The target was an antitoxin Xre/MbcA/ParS-like toxin-binding domain-containing protein from Roseobacteraceae; the sequence used may be one domain of it. Antitoxins of this kind neutralize a partner toxin.

Target sequence: MTEAGDVYPLPTDIATRLSELGMTGAAHTESVKFVYSLRKWTGDTDAAFEWFSELPLPSFGGRTAADLVREGRVDAVKGYIERVATGGFA

The binder was a nanobody, a single antibody domain that contacts its target mainly through three loops, CDR1 to CDR3. Residues are numbered sequentially along each chain, not by an antibody scheme.

Starting binder sequence: QVQLVESGGGLVQPGGRLRLSCAASGFTSPPLAMQWYRQSPGTERELVAAIYGPKDLIDYGDSVKGRFTISRDNAKTTVYLEMNSLKPEDTATYYCSALYNSRTYWGRGTQVTVSS

Co-folded model of the target and the binder:
Amino acid sequence: MTEAGDVYPLPTDIATRLSELGMTGAAHTESVKFVYSLRKWTGDTDAAFEWFSELPLPSFGGRTAADLVREGRVDAVKGYIERVATGGFA
Amino acid sequence: QVQLVESGGGLVQPGGRLRLSCAASGFTSPPLAMQWYRQSPGTERELVAAIYGPKDLIDYGDSVKGRFTISRDNAKTTVYLEMNSLKPEDTATYYCSALYNSRTYWGRGTQVTVSS
Repeated sequence: MTEAGDVYPLPTDIATRLSELGMTGAAHTESVKFVYSLRKWTGDTDAAFEWFSELPLPSFGGRTAADLVREGRVDAVKGYIERVATGGFA
Repeated sequence: QVQLVESGGGLVQPGGRLRLSCAASGFTSPPLAMQWYRQSPGTERELVAAIYGPKDLIDYGDSVKGRFTISRDNAKTTVYLEMNSLKPEDTATYYCSALYNSRTYWGRGTQVTVSS
């Protein structure tokens, strides 16, 4: 779902890459949104995908954000990013 | 060539303090993440701290929260781990790692021993 007025195409390569990781249904939809929004923070799409799919998270015992989404824990990932972004800046 | 070199390990008493450094070279831009892991003989490698670029977002494993602090210098070539209130269970080889261009790079490790 996109906001009205923006001309950003959905990143088709991200959606395809997430399908190749086995993401389906709601998990796929939420993952596409996450990686797209992470691009704003990371500065590029590949870095956002790397973060989401490959970066172990210390607060979750080394699980990745993708692992948590596959388990249906989308709200945990959202809360984590908000908490770390507001409380973890040096 | 990308290299990560840890230093600062040593022998310290319980309750003591150490500062580890990880010098990174060979990167043309800052890595997406730099992390500290530790491993004792016979155990799995444990992720203890991470600093995520580009905005230096920071996270810790539960076993070290409140005692360890990760930071990065302004040039983003050196990552530090300040370890306070050290316990015997913190004894391990500490490894620096970096996620860069979809690859994970590892240093050779530095030994930390906490013993009375």

The site on the target combined helix residues (W41, T42, A47, E50, W51, E54, Y80, V84) with a loop running from L55 to S59, plus G62 and G87. It offered two tryptophans, a proline-rich stretch and two acidic side chains. In the starting model, binder L32 (CDR1) lay against target A47, E50 and W51, while binder Q35 hydrogen-bonded to the backbone of target P56. In CDR2, binder Y52, P54, K55 and L57 all contacted target W41, and binder D59 hydrogen-bonded to target S59 and Y80. In CDR3, binder L99 met target L55, and binder S102 hydrogen-bonded to target E50. All structures and binding outcomes reported here were computed from modelled interfaces, not measured, so whether any design really binds is unknown. Each design was compared with the incumbent, the best design so far.

The first design carried the CDR2 edit L57->I. According to the structural model, it left binding to the target essentially unaffected, and the incumbent stayed. Binder L57 had packed against target W41 and V84; I57 kept only V84. The two side chains are equally greasy and similar in size, which may be why the swap was tolerated.

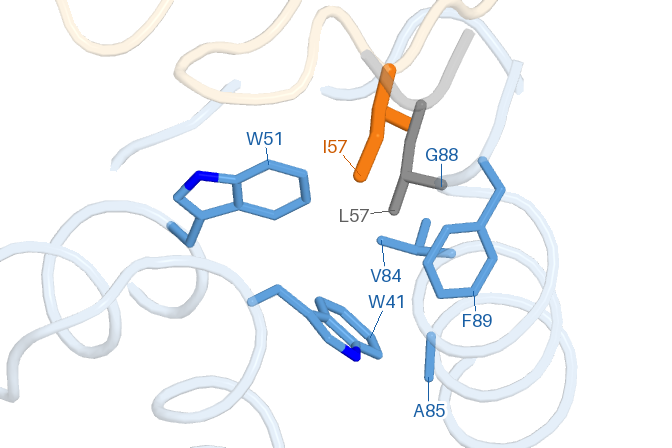
Binder edit L57->I near target W41 and V84, with the old side chain in gray, the new one in orange and target residues in blue. Here and below, any dashes link polar atoms that lie close in one sampled model; only those that persist from model to model count as bonds in the text.

The next edit was P54->L, also in CDR2. With it in the binder, predicted affinity for the target held about level, so P54 was retained. The proline had rested on target W41, whereas L54 made only slight contact with target T42. The contact lost at this position probably contributed little.

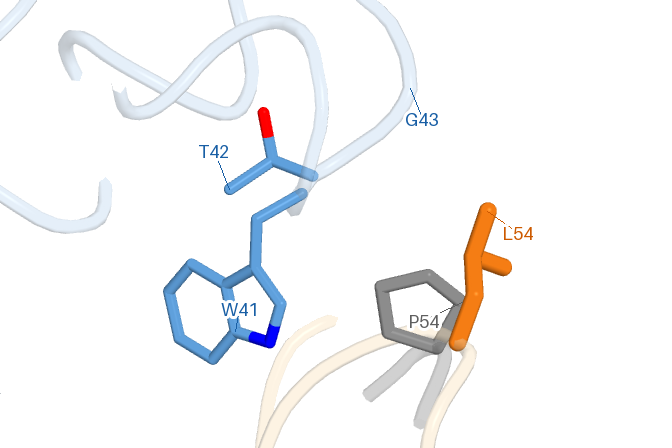
Binder edit P54->L beside target W41 and T42.

The third design paired L57->A with D59->N. In this variant, the binder's predicted hold on the target was far weaker, and neither edit was kept. Binder L57 had packed on target W41 and V84, and D59 had bonded to target S59 and Y80. The model placed neither replacement reliably. Alanine offers less greasy surface and asparagine lacks aspartate's charge; either loss could have hurt, and the pair cannot be separated.

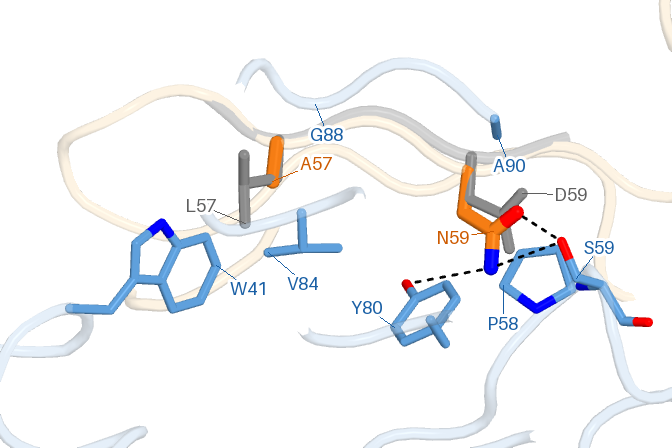
Binder edits L57->A and D59->N near target W41, S59, Y80 and V84.

D56->N and S102->D were then tried together. In this model, they appeared to leave the binder worse at binding the target, and the incumbent stood. Binder D56 had no steady contact to lose, but S102 had hydrogen-bonded to target E50 through both backbone and side chain. An aspartate there would put negative charge near an acidic residue, a plausible cause, though the new contacts were not modelled with confidence.

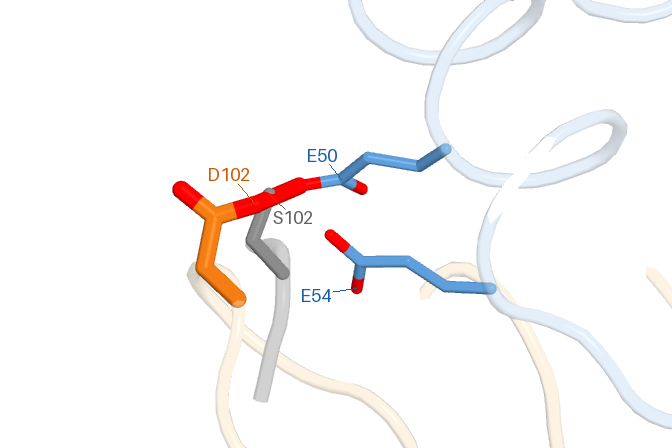
Binder edit S102->D near target E50 and E54.

K55->W and D59->V came next, both in CDR2. According to the structural model, this pair sharply decreased binding to the target, and it was dropped. Binder K55 had lain along target W41, and D59 had held target S59 and Y80. Valine's side chain cannot hydrogen-bond, so losing the D59 contacts may explain much of the fall, but the tryptophan's share is unknown.

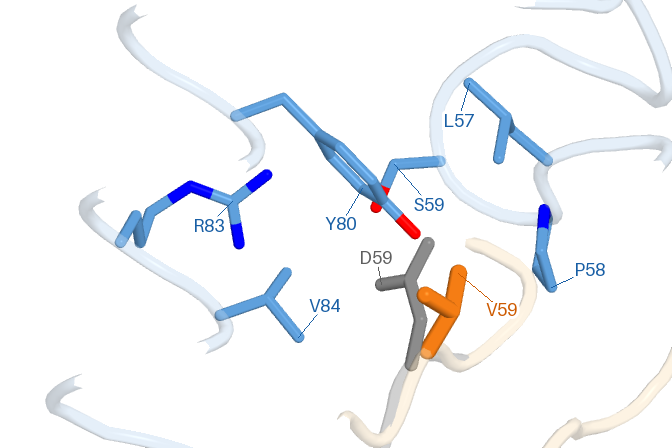
Binder edit D59->V near target P58, S59 and Y80, with the variant laid onto the earlier design's pose.

The following design combined P54->V with I58->L. With both in the binder, predicted affinity for the target was about the same, and the incumbent was unchanged. V54 lost the proline's contact with target W41, while L58 exchanged a faint touch on target G88 for packing against target F89. The small loss and small gain may have offset each other.

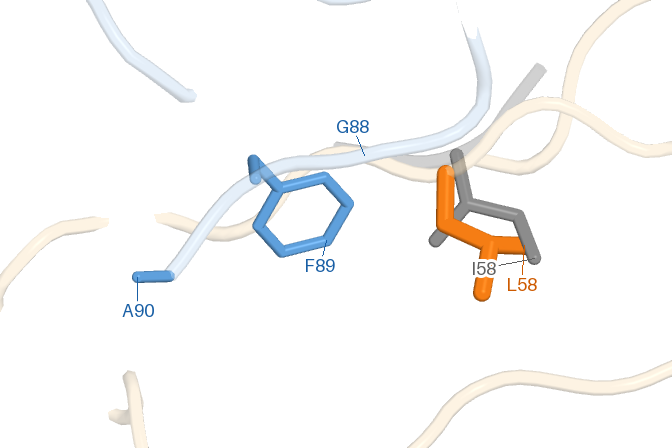
Binder edit I58->L beside target G88 and F89.

D59->N returned, this time with L99->F in CDR3. In this variant, the binder's predicted hold on the target was far weaker, and both edits were rejected. Binder D59 had bonded to target S59 and Y80, and L99 had packed on target L55; neither new side chain was placed with confidence. Removing the charge at 59 is one possible cause, but phenylalanine's effect could not be isolated.

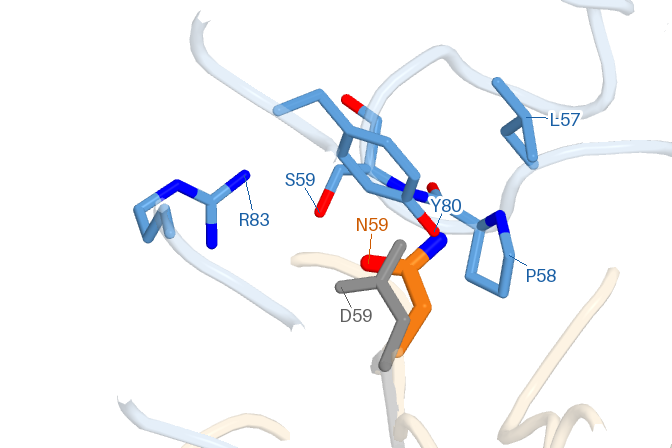
Binder edit D59->N near target P58, S59 and Y80, with the variant laid onto the earlier design's pose.

Q35->V, in CDR1, was tested alone. In this model, it appeared to leave the binder worse at binding the target, so Q35 stayed. The glutamine side chain had hydrogen-bonded to the backbone of target P56. Valine's side chain cannot form such a bond, which probably accounts for the loss, although its own contacts were uncertain.

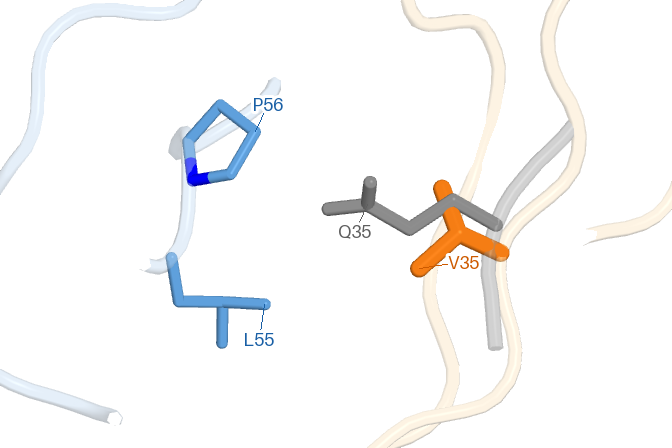
Binder edit Q35->V beside target L55 and P56.

D59->E was also tested alone. According to the structural model, it decreased binding to the target severely, and D59 was kept. The edit preserved the negative charge but lengthened the side chain. Aspartate had packed on target P58, S59 and Y80 and hydrogen-bonded to the last two. The longer glutamate was not placed reliably, which suggests that size matters here as well as charge.

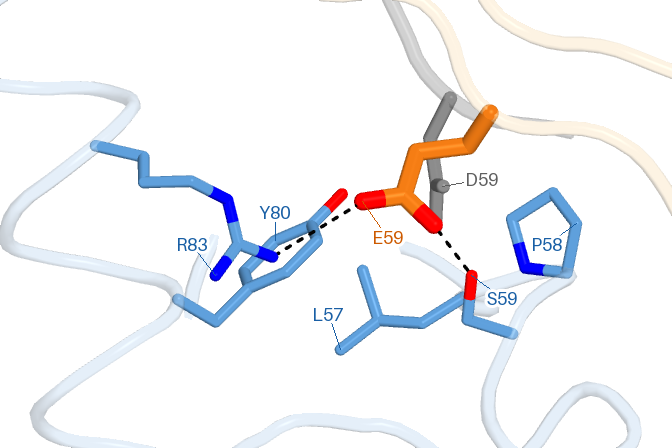
Binder edit D59->E near target P58, S59 and Y80.

The next single edit was I58->Q. With it in the binder, predicted affinity for the target rose by a large margin, and Q58 was carried forward in a new incumbent. The old isoleucine had only brushed target G88, and Q58 made no steady contact itself. Elsewhere, binder L32 gained target W41 and T42 and Y52 gained target W51, while Y52, K55 and L57 all lost target W41. This mixed exchange does not explain so large a gain.

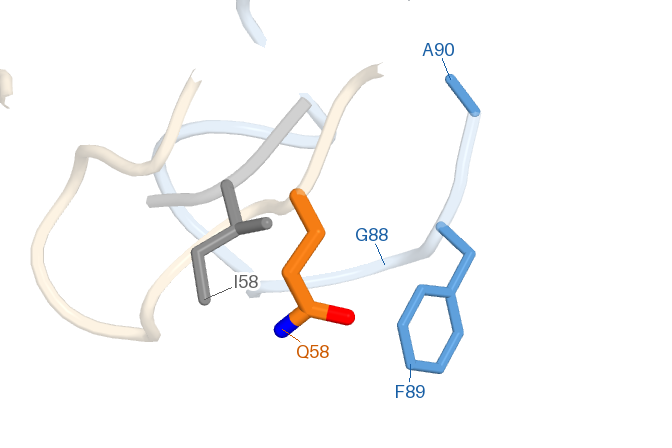
Binder edit I58->Q near target G88 and F89.

On that background, L32->Y was joined to L99->S. In this variant, the binder's predicted hold on the target was weaker, and the incumbent remained. Binder L32 had packed on target W41, T42 and A47; Y32 met T42 and L55 instead. S99 only grazed target E50 and L55, and the bond from binder Q35 to target P56 disappeared. The small, polar serine may have filled its position poorly, but the two edits were not separated.

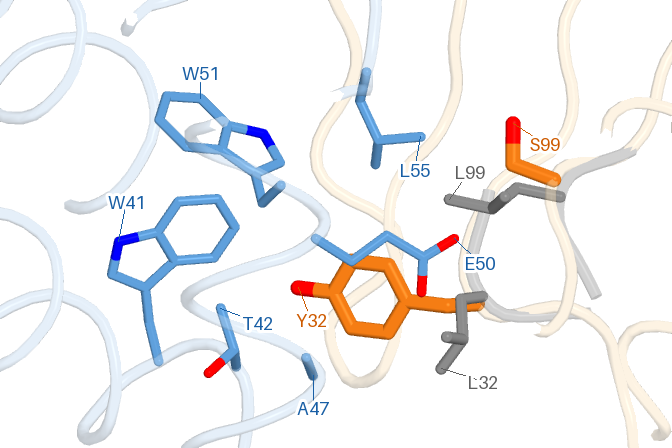
Binder edits L32->Y and L99->S near target W41, T42, E50 and L55, with the old binder laid onto the new pose.

L32->Y was tried again with Q35->G. In this model, the pair appeared to leave the binder worse at binding the target, and neither edit advanced. Y32 now packed on target W51 alone, and G35 made no steady contact. Glycine has no side chain to bond with the backbone of target P56, a likely part of the loss, though L32->Y may also have contributed.

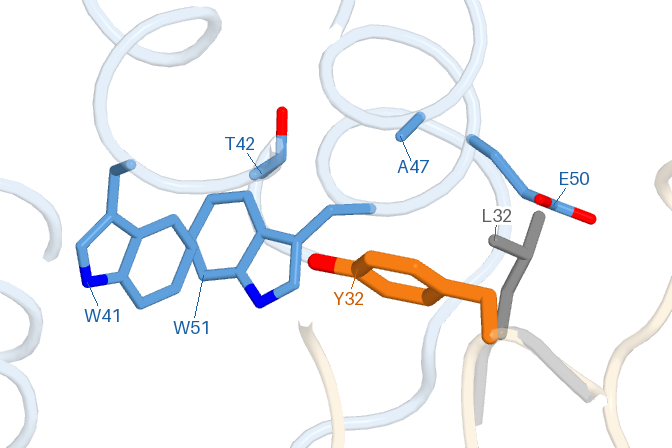
Binder edit L32->Y near target W41, T42, A47 and W51, with the old binder laid onto the new pose.

Two CDR2 edits followed, Y52->M and K55->D. According to the structural model, they increased binding to the target, and both joined the incumbent. M52 gave up the tyrosine's hydrogen bond to target Y80 but packed on target W41, W51 and L55. D55 replaced lysine's packing on target T86 and G87 with a hydrogen bond to target W41. Methionine's flexible, greasy side chain may suit the paired tryptophans, but the credit cannot be divided.

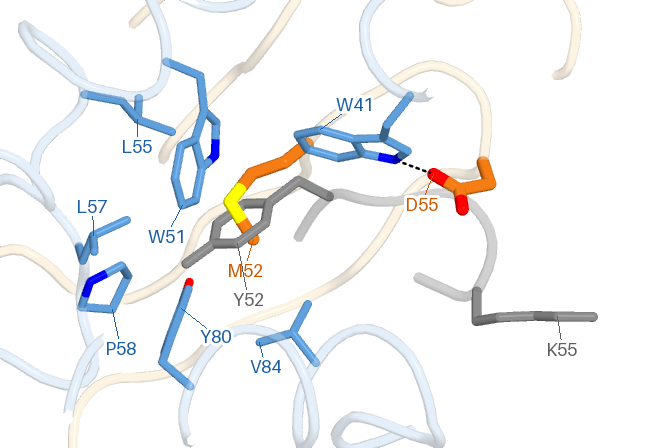
Binder edits Y52->M and K55->D around target W41, W51, L55 and Y80.

D59->I was then tested alone. With it in the binder, predicted affinity for the target fell steeply, and D59 was retained. Isoleucine is greasy and cannot replace aspartate's hydrogen bonds to target S59 and Y80. That loss is the likeliest reason, although the model did not settle where I59 would sit.

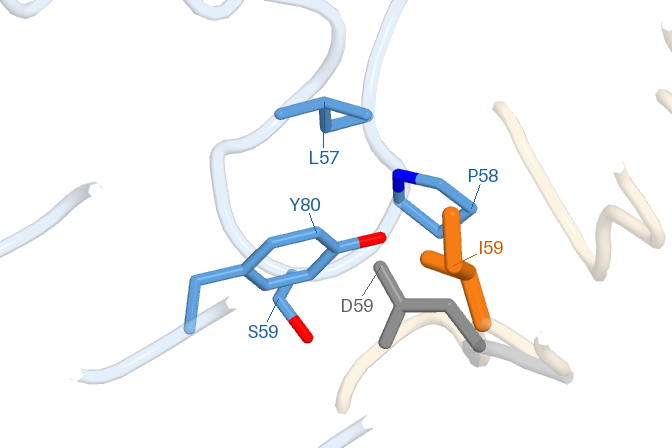
Binder edit D59->I near target P58, S59 and Y80, with the variant laid onto the earlier design's pose.

The next design joined L99->F and N101->R in CDR3. In this variant, the binder's predicted hold on the target was stronger, and both edits were carried forward. F99 packed on the same target residues as the leucine had: E50, E54 and L55. R101 lost a backbone hydrogen bond to target E50 and only grazed that residue. A broader aromatic surface at 99 may have helped, but arginine's share is unresolved.

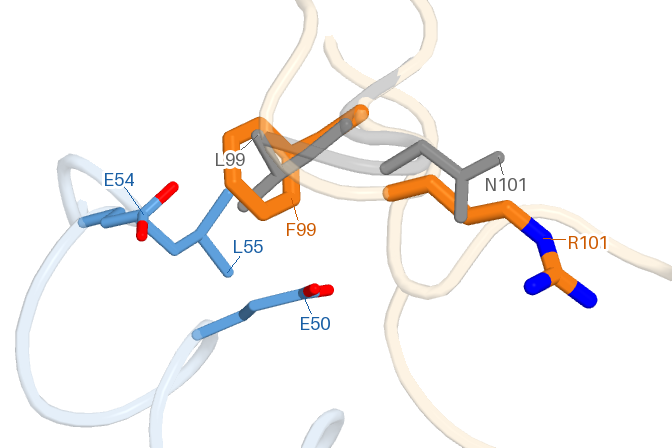
Binder edits L99->F and N101->R beside target E50, E54 and L55.

L57->R and D59->E were then combined. In this model, they appeared to leave the binder far worse at binding the target, and the incumbent held. R57 kept target V84 but lost W41 and sat close to target R83, a like charge. E59 still bonded to target S59 and Y80 but lost the bond to the S59 backbone. The charge clash may have added to the cost of altering D59.

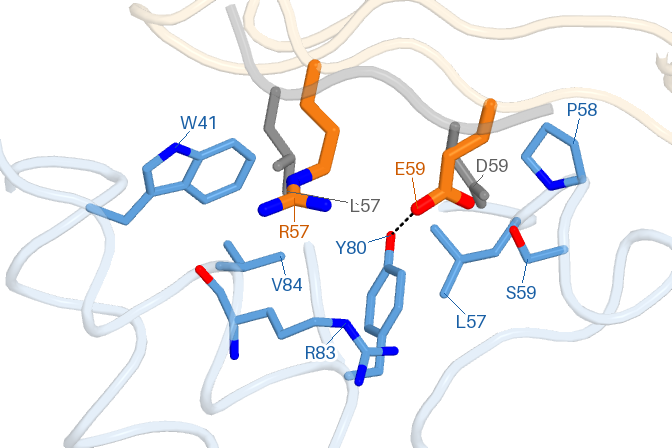
Binder edits L57->R and D59->E near target W41, S59, Y80, R83 and V84.

Last came L57->I again, now on the improved background. According to the structural model, binding to the target was essentially unaffected, and L57 stayed. I57 kept target W41 but lost V84, the reverse of the earlier result. Both residues are greasy and alike in size, consistent with the small effect.

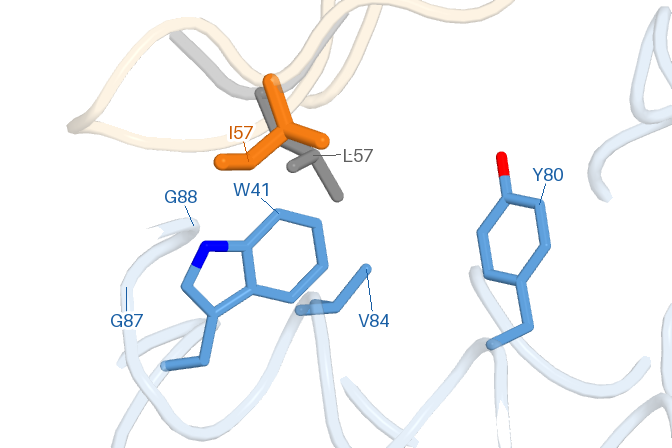
Binder edit L57->I near target W41, Y80 and V84.

The best design overall was therefore the incumbent carrying I58->Q, Y52->M, K55->D, L99->F and N101->R. It was predicted to bind far better than the starting binder.

Best binder sequence: QVQLVESGGGLVQPGGRLRLSCAASGFTSPPLAMQWYRQSPGTERELVAAIMGPDDLQDYGDSVKGRFTISRDNAKTTVYLEMNSLKPEDTATYYCSAFYRSRTYWGRGTQVTVSS

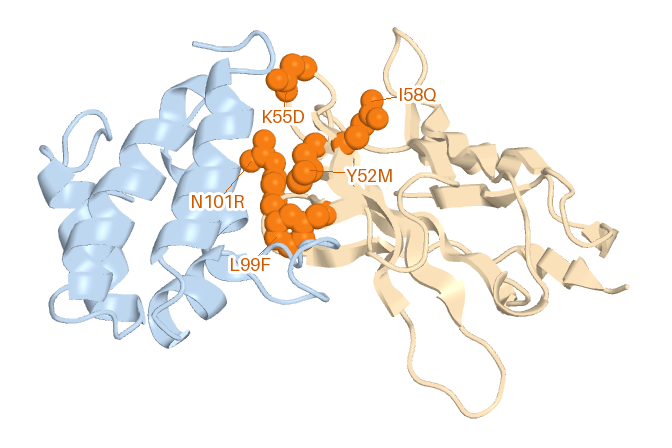
The whole complex, with the target in pale blue, the binder in pale orange and the side chains that differ from the start as orange spheres.

For this target, the predictions favor keeping D59 in CDR2, where aspartate bonded to target S59 and Y80. Glutamate and isoleucine each failed badly alone, and asparagine and valine failed in pairs. They also favor Q35, whose side chain reached the backbone of target P56; valine was worse alone, and glycine was worse alongside L32->Y. Position 57 wants a medium-sized greasy side chain against target W41 and V84: leucine and isoleucine were interchangeable, while alanine and arginine appeared only in losing pairs.

Position 54 tolerated change, and glutamine at 58 was strongly favored for reasons the contacts do not show. Methionine at 52 with aspartate at 55, and phenylalanine at 99 with arginine at 101, were favored as pairs only. Near target E50 and E54, added negative charge is best avoided, with some doubt, since S102->D was tried only alongside D56->N. Tyrosine at 32 also looks unpromising, but it was never tested alone.